# Review of minibinder edits against a DUF7793 protein

The target is a DUF7793 domain-containing protein from Bacteroidota.

Target sequence: MTLTEKYIILESHRSRASITEFWDNGIIFIKLDDNSEVTLTDAKEHHAFLKAKFDGKNKLRVLTESGRYTTIAKEAREFSTLPETNKMTLGSAVIIKSLAHRILINFIISFARQQNMHMRMFENKDNAVEWLLALEDKSI

Starting binder sequence: SGEFSEGGFDENDPEANAELRRLIREARDIMNSDDSPEEKKRRKDAFMEKFDAFAKKHGLEFLAYLLQLVLNHN

Here is the predicted structure of the unmutated complex.
Amino acid sequence: MTLTEKYIILESHRSRASITEFWDNGIIFIKLDDNSEVTLTDAKEHHAFLKAKFDGKNKLRVLTESGRYTTIAKEAREFSTLPETNKMTLGSAVIIKSLAHRILINFIISFARQQNMHMRMFENKDNAVEWLLALEDKSI
Amino acid sequence: SGEFSEGGFDENDPEANAELRRLIREARDIMNSDDSPEEKKRRKDAFMEKFDAFAKKHGLEFLAYLLQLVLNHN
Repeated sequence: MTLTEKYIILESHRSRASITEFWDNGIIFIKLDDNSEVTLTDAKEHHAFLKAKFDGKNKLRVLTESGRYTTIAKEAREFSTLPETNKMTLGSAVIIKSLAHRILINFIISFARQQNMHMRMFENKDNAVEWLLALEDKSI
Repeated sequence: SGEFSEGGFDENDPEANAELRRLIREARDIMNSDDSPEEKKRRKDAFMEKFDAFAKKHGLEFLAYLLQLVLNHN
């Protein structure tokens, strides 16, 4: 049995295709709506939220939950790969409803590890939170 | 992702699995090559167009996005 992490939502913002929250444990949570497409405007809004929380020193812990049938527009995907986001982020946990596509998922995880990219996929939100909070920020 | 329309990915489909393994092998070859950064970017972009078509056919668009993030982390 996994213990549920407790937190308080300090800020919450509803946008066109997502909800973004900032928690008292420092996690930024982005929940993507079902049956929606993340556009470039949406991605820029998410980035602005992260930038507003980044103090220039302490890296951010980002939790993203995919929606059912959520898609990402090409230009939004390209924007999301910009180096500035990587420099602000300590780790990124992604909640995916099913890990049934083991060949592809294992490749993504393995390759992220080779790149020293702290990105992991989870089916369970509590496990994702636990992993994010266990990451060490060595910028101090 | 969970996009299971009529063409959803069947993990027991030997042709779909073979194509996925070929695509994964191509991605690995690009990343491990001695190509210049500019040539790697060109090959990654061409690969992602190919992978996106496979992903759309099989309802894997969100995983294709995550793969793109990893390929372009450098």

Every structure and outcome described here comes from computational prediction, and no binding has been measured.

1. With Leu67Phe, predicted affinity is lower than for the starting design. Leu67, in the binder's third helix, rests against the target's Phe107 and Ile108. The ring keeps both and reaches target Leu104, but binder Ala27 loses target Phe107, and binder His73 no longer packs against target Gln115. The extra bulk may disturb the surrounding fit, and leucine stays.

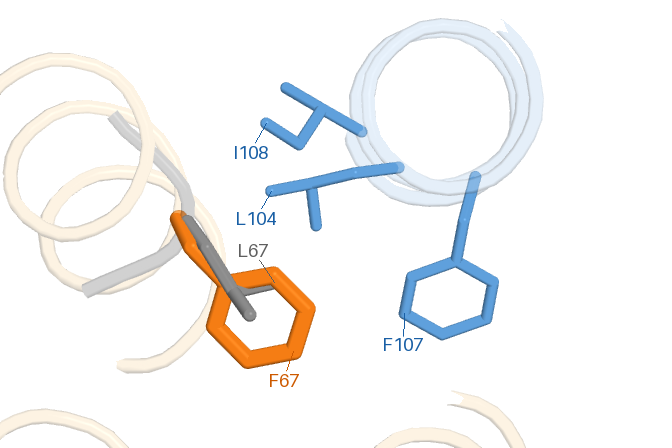
Leu67Phe, with the old side chain in gray, the new one in orange, and target Leu104, Phe107 and Ile108 in blue. Here and below, any dashes link polar atoms that lie close in one sampled model; the text goes by what most predictions agree on, which may be fewer bonds.

2. Ile24Leu improves predicted binding and gives the best design so far. In the binder's first helix, isoleucine contacts target Ile103 and Phe107, and leucine adds Leu104. Moving the branch one carbon outward probably fits this hydrophobic helix face better, even though binder Leu63 loses target Ile108.

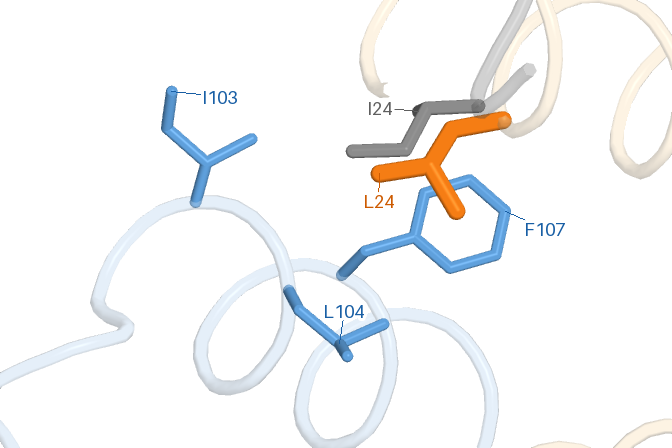
Ile24Leu beside target Ile103, Leu104 and Phe107.

3. With His73Ser, computed binding goes down, and the edit is dropped. His73, in the binder's tail, lies against target Asn86, Gln115 and Met117, whereas serine keeps only Met117. It is probably too short to span this site.

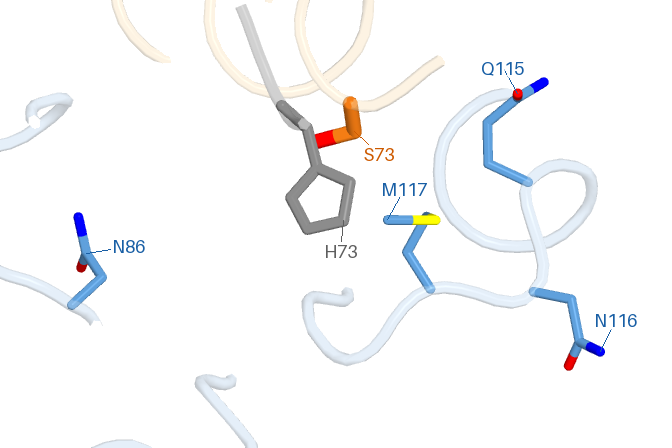
His73Ser with target Asn86, Gln115, Asn116 and Met117.

4. Asn74Gln leaves predicted binding essentially unchanged and is not kept. The binder's last residue only grazes target Asn86 as asparagine, and Pro83 and Asn86 as glutamine. A longer amide at this loose edge seems to add little.

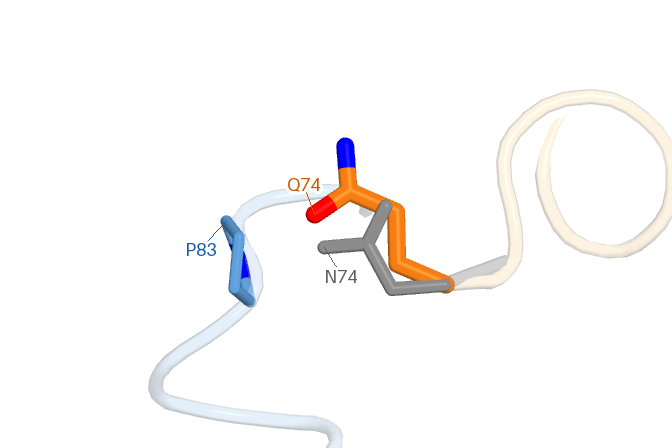
Asn74Gln near target Pro83.

5. The mutant combining Asn17Arg and Asn74Gln is expected to be a stronger binder, and both edits are carried forward. In the first helix, Asn17 scarcely reaches target Ile103, while arginine settles against it, plausibly through the hydrocarbon part of its side chain. Binder Gln74 again just brushes target Pro83 and Asn86. Since Asn74Gln alone makes little difference, Asn17Arg is the likely source of the gain.

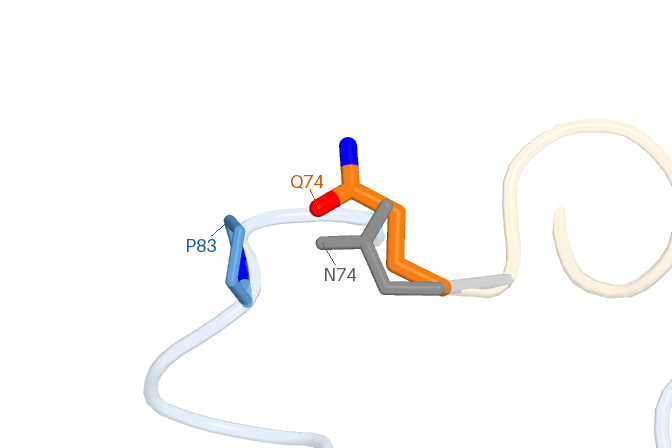
The Asn74Gln edit of this pair, with target Pro83.

6. Arg28Lys, Phe62Tyr and Tyr65Thr together reduce predicted binding, so none is kept. Binder Arg28 lies on target Phe107 and Phe111, while lysine only skims Phe107. In the third helix, Phe62 sits among target Leu32, Ser66, Ile72, Val94 and Ile96, and tyrosine loses Leu32 and Ile72. Threonine at 65 keeps target Arg77 but also gives up Ile72. Each edit thins the hydrophobic packing, and their costs cannot be separated.

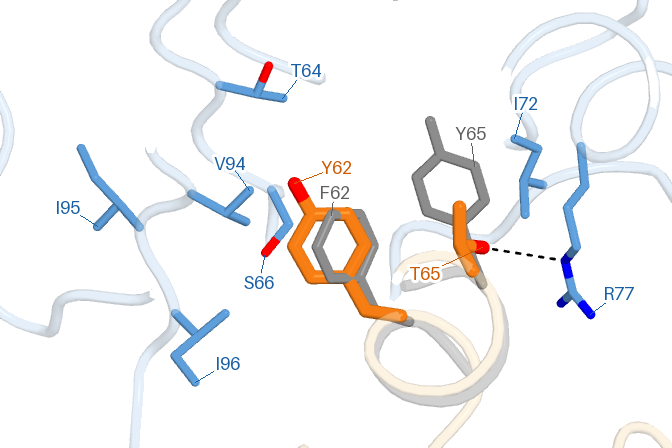
Phe62Tyr and Tyr65Thr among target Ser66, Ile72, Arg77, Val94 and Ile96.

7. His73Ser, now made on the design carrying Arg17 and Gln74, is again inferior by the score. Here histidine contacts target Asn86 and Met117 and has a backbone hydrogen bond with Gln115. Serine retains only Met117, which supports the idea that this position needs more reach. Histidine stays.

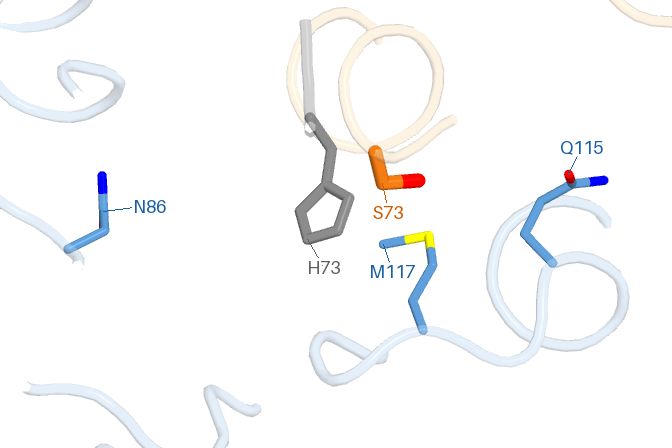
His73Ser beside target Asn86, Gln115 and Met117.

8. With Arg21Phe and Leu63Ile, predicted affinity is much lower, and both edits are discarded. Arg21 in the first helix leans on target Ile103, but phenylalanine finds no lasting partner. Leu63 in the third helix meets target His101, Leu104 and Ile105, and isoleucine misses Ile105. Branching next to the backbone may suit this site poorly, though either edit could account for the drop.

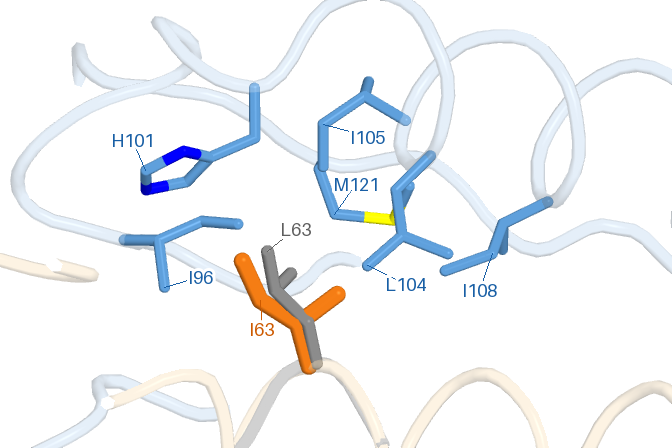
Leu63Ile with target His101, Leu104, Ile105 and Ile108.

9. The Leu20Phe mutant is expected to be a weaker binder and is set aside. Leu20 in the first helix touches target Ile103, and the ring adds Leu104. However, binder Arg17 loses Ile103, and binder Leu24 loses both Ile103 and Leu104. The larger residue appears to gain its contact at its neighbors' expense.

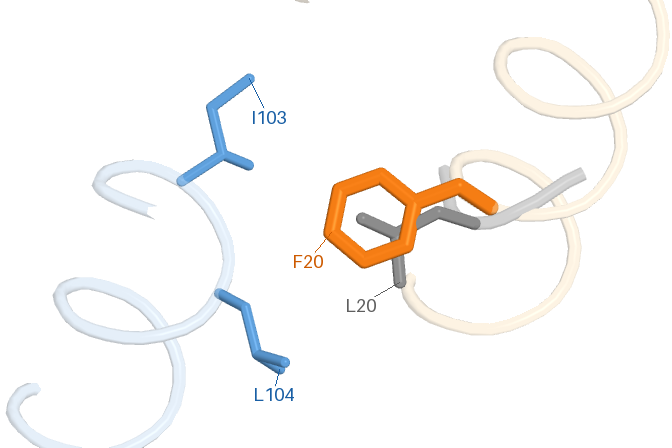
Leu20Phe next to target Ile103 and Leu104.

10. With Leu63Val, computed binding goes down sharply, so leucine is retained. Valine holds target Leu104 but loses His101 and Ile105. Along the same helix, binder Phe62 loses target Ile72 and Ile96, and binder Leu69 loses target Ser80. This single edit suggests that leucine's length and shape help seat the whole third helix, and it makes Leu63Ile a plausible contributor in mutant 8.

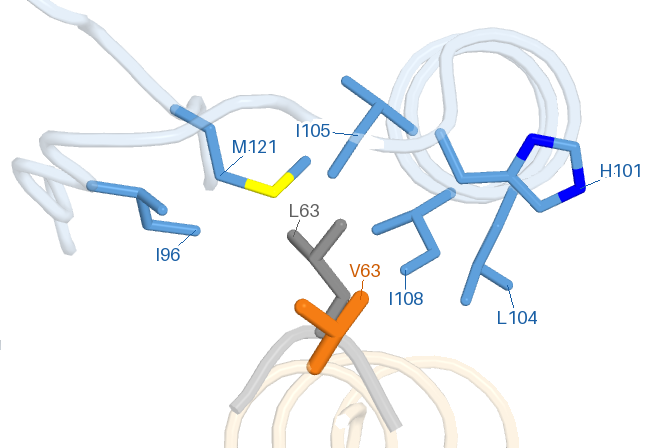
Leu63Val among target Ile96, His101, Leu104 and Ile105.

11. Asp52Tyr, Gln68Asp and Leu69Asn together greatly reduce predicted binding and are not kept. In the second helix, Asp52 forms a salt bridge with target Arg77, which tyrosine replaces with packing. Binder Gln68 lightly touches target Arg77, Glu78 and Thr81, while aspartate has no stable contact, perhaps because it is shorter and repelled by Glu78. Binder Leu69 rests on target Ser80 and Thr81, whereas the polar asparagine lies against hydrophobic target Met119. No single edit can be blamed.

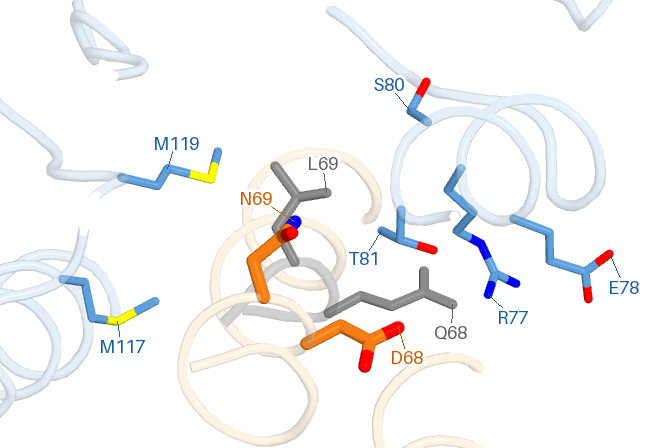
Leu69Asn and Gln68Asp with target Arg77, Glu78, Ser80, Thr81 and Met119.

12. The mutant with Glu3Ser and Leu24Arg is far inferior by the score and is dropped. Glu3, in the binder's opening loop, has no regular partner, and serine only brushes target Gly67, Arg68 and Tyr69. Arginine at 24 keeps target Phe107 but loses Ile103 and Leu104. Placing a charge on this hydrophobic patch is the likelier cause, although that edit is not tested alone.

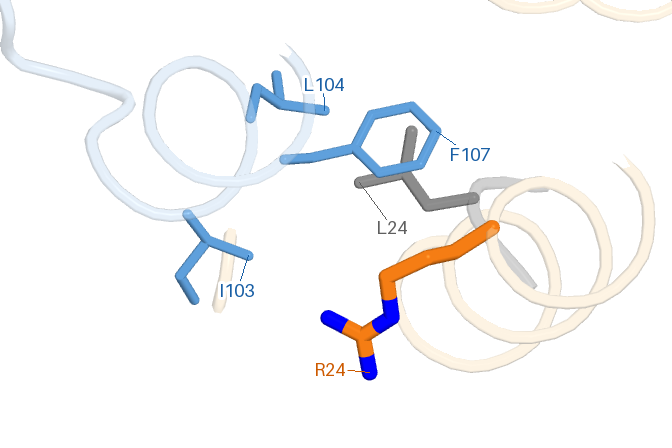
Leu24Arg beside target Ile103, Leu104 and Phe107.

13. With Glu11Lys, Asp52Met and Ala53Val, predicted affinity is higher, and all three join the best design so far. Binder positions 11 and 53 make no persistent target contact before or after. Methionine at 52 trades the salt bridge with target Arg77 for packing against it. Binder Gln68 now also packs against Arg77 and hydrogen-bonds to it, and binder Tyr65 gains a hydrogen bond to target Ser80. This rearrangement may explain the gain, but the edits are not isolated. The salt bridge appears dispensable, so its loss alone is an unlikely explanation for mutant 11.

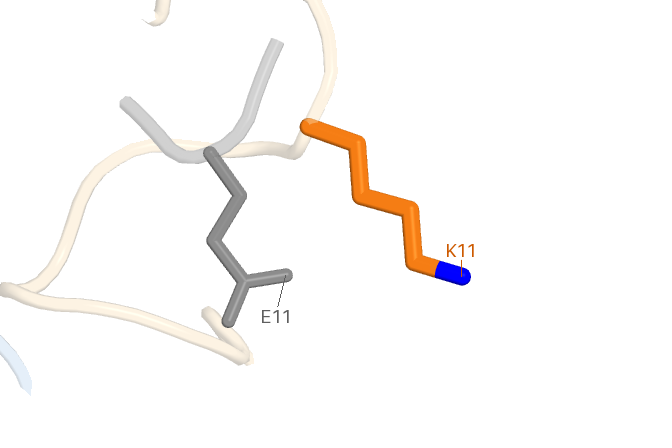
Glu11Lys, with no target residue close enough to be drawn.

14. After Gly8Leu, predicted binding is about unchanged, and glycine stays. Gly8, in the opening loop, has a backbone hydrogen bond with target His101, while leucine makes no consistent contact. That bond apparently contributes little.

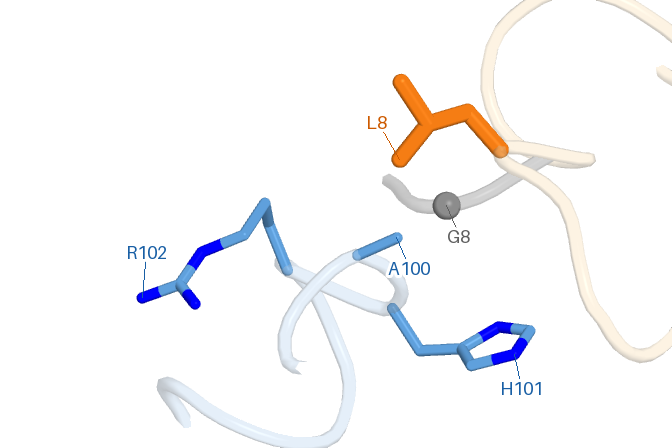
Gly8Leu near target Ala100, His101 and Arg102.

15. The mutant carrying Leu24Gln, Leu66Val and Gln68Leu is expected to be a much weaker binder and is discarded. It cannot be placed reliably on the target, so its new contacts are unknown. Beforehand, Leu24 covers target Ile103, Leu104 and Phe107, Leu66 meets target Val94, Met119 and Met121, and Gln68 hydrogen-bonds to target Arg77. Added polarity at 24, shorter reach at 66 and the missing amide at 68 could each contribute.

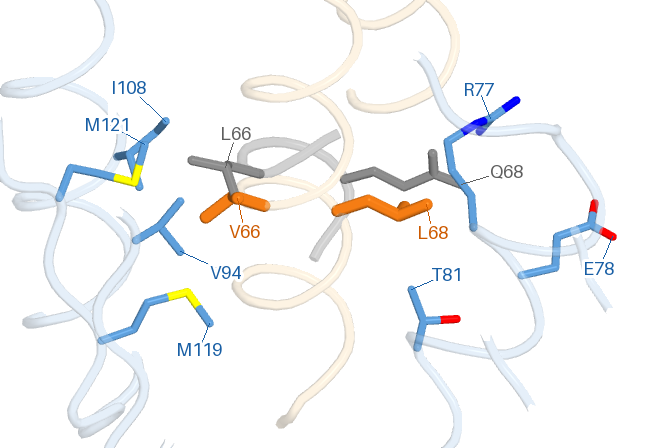
Leu66Val and Gln68Leu with target Arg77, Val94, Met119 and Met121.

16. With Leu24Trp and Leu63Val, computed binding goes down steeply, and neither edit is kept. Tryptophan retains target Phe107 and reaches Phe111 but leaves Ile103 and Leu104, while binder Arg17 and Arg21 also lose Ile103. Valine at 63 again keeps only target Leu104. Because Leu63Val causes a large drop by itself in mutant 10, the tryptophan's share is uncertain.

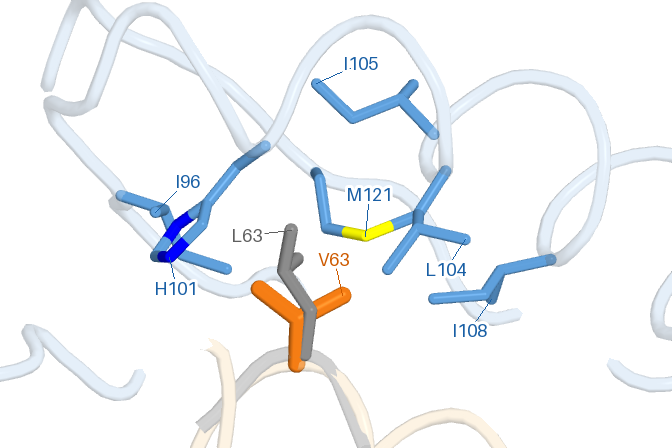
The Leu63Val edit of this pair, with target His101, Leu104, Ile105 and Ile108.

17. Phe62Tyr, Gln68Asn and Leu71Phe together lower predicted affinity and are not adopted. Tyrosine at 62 keeps all of phenylalanine's partners this time, and position 71 stays on target Phe111. The shorter asparagine at 68 loses the hydrogen bond to target Arg77, and binder Tyr65 loses its bond to target Ser80. Those losses, or a hydroxyl in the largely nonpolar pocket around position 62, may be responsible.

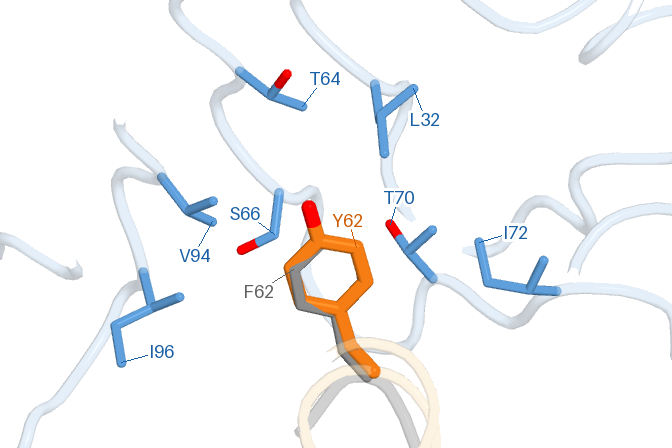
Phe62Tyr among target Leu32, Ser66, Ile72, Val94 and Ile96.

The best design overall is mutant 13, which carries Glu11Lys, Asn17Arg, Ile24Leu, Asp52Met, Ala53Val and Asn74Gln. Its predicted affinity is far higher than the starting design's, and its interface is modelled with confidence.

Final binder sequence: SGEFSEGGFDKNDPEARAELRRLLREARDIMNSDDSPEEKKRRKDAFMEKFMVFAKKHGLEFLAYLLQLVLNHQ

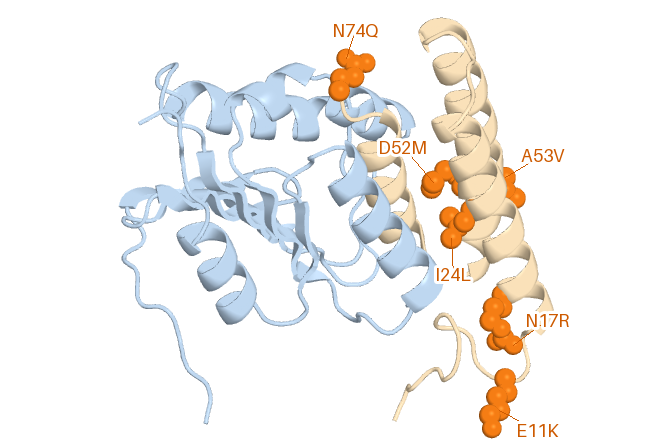
The final complex, with the target in pale blue, the binder in pale orange, and side chains that differ from the start as orange spheres.

The predictions favor closely fitted aliphatic side chains against the target's hydrophobic stretch from His101 to Phe111. The clearest cases are binder Leu63, against target His101, Leu104 and Ile105, and binder Leu24, against target Ile103, Leu104 and Phe107. Leucine is also preferred to phenylalanine at 20 and 67, and arginine at 17 appears to help by reaching target Ile103. Binder Phe62 and Leu66 cover the target's strands, although they are edited only in combinations.

On the more polar side, the favored design surrounds target Arg77 with binder Met52, Tyr65 and Gln68, combining packing with hydrogen bonds, and sets binder Leu69 on target Ser80 and Thr81. This evidence also comes from combined edits. Histidine is favored over serine at 73, where it spans target Asn86, Gln115 and Met117, while the edits tried at 8 and 74 matter little alone.

The predictions argue against valine at 63 and phenylalanine at 20 or 67 and, less directly, against polar or very large residues at 24, tyrosine at 62 and shorter side chains at 68. A bulkier residue can reach more of the target and still lower predicted binding, so the contacts its neighbors lose deserve as much attention as those it gains.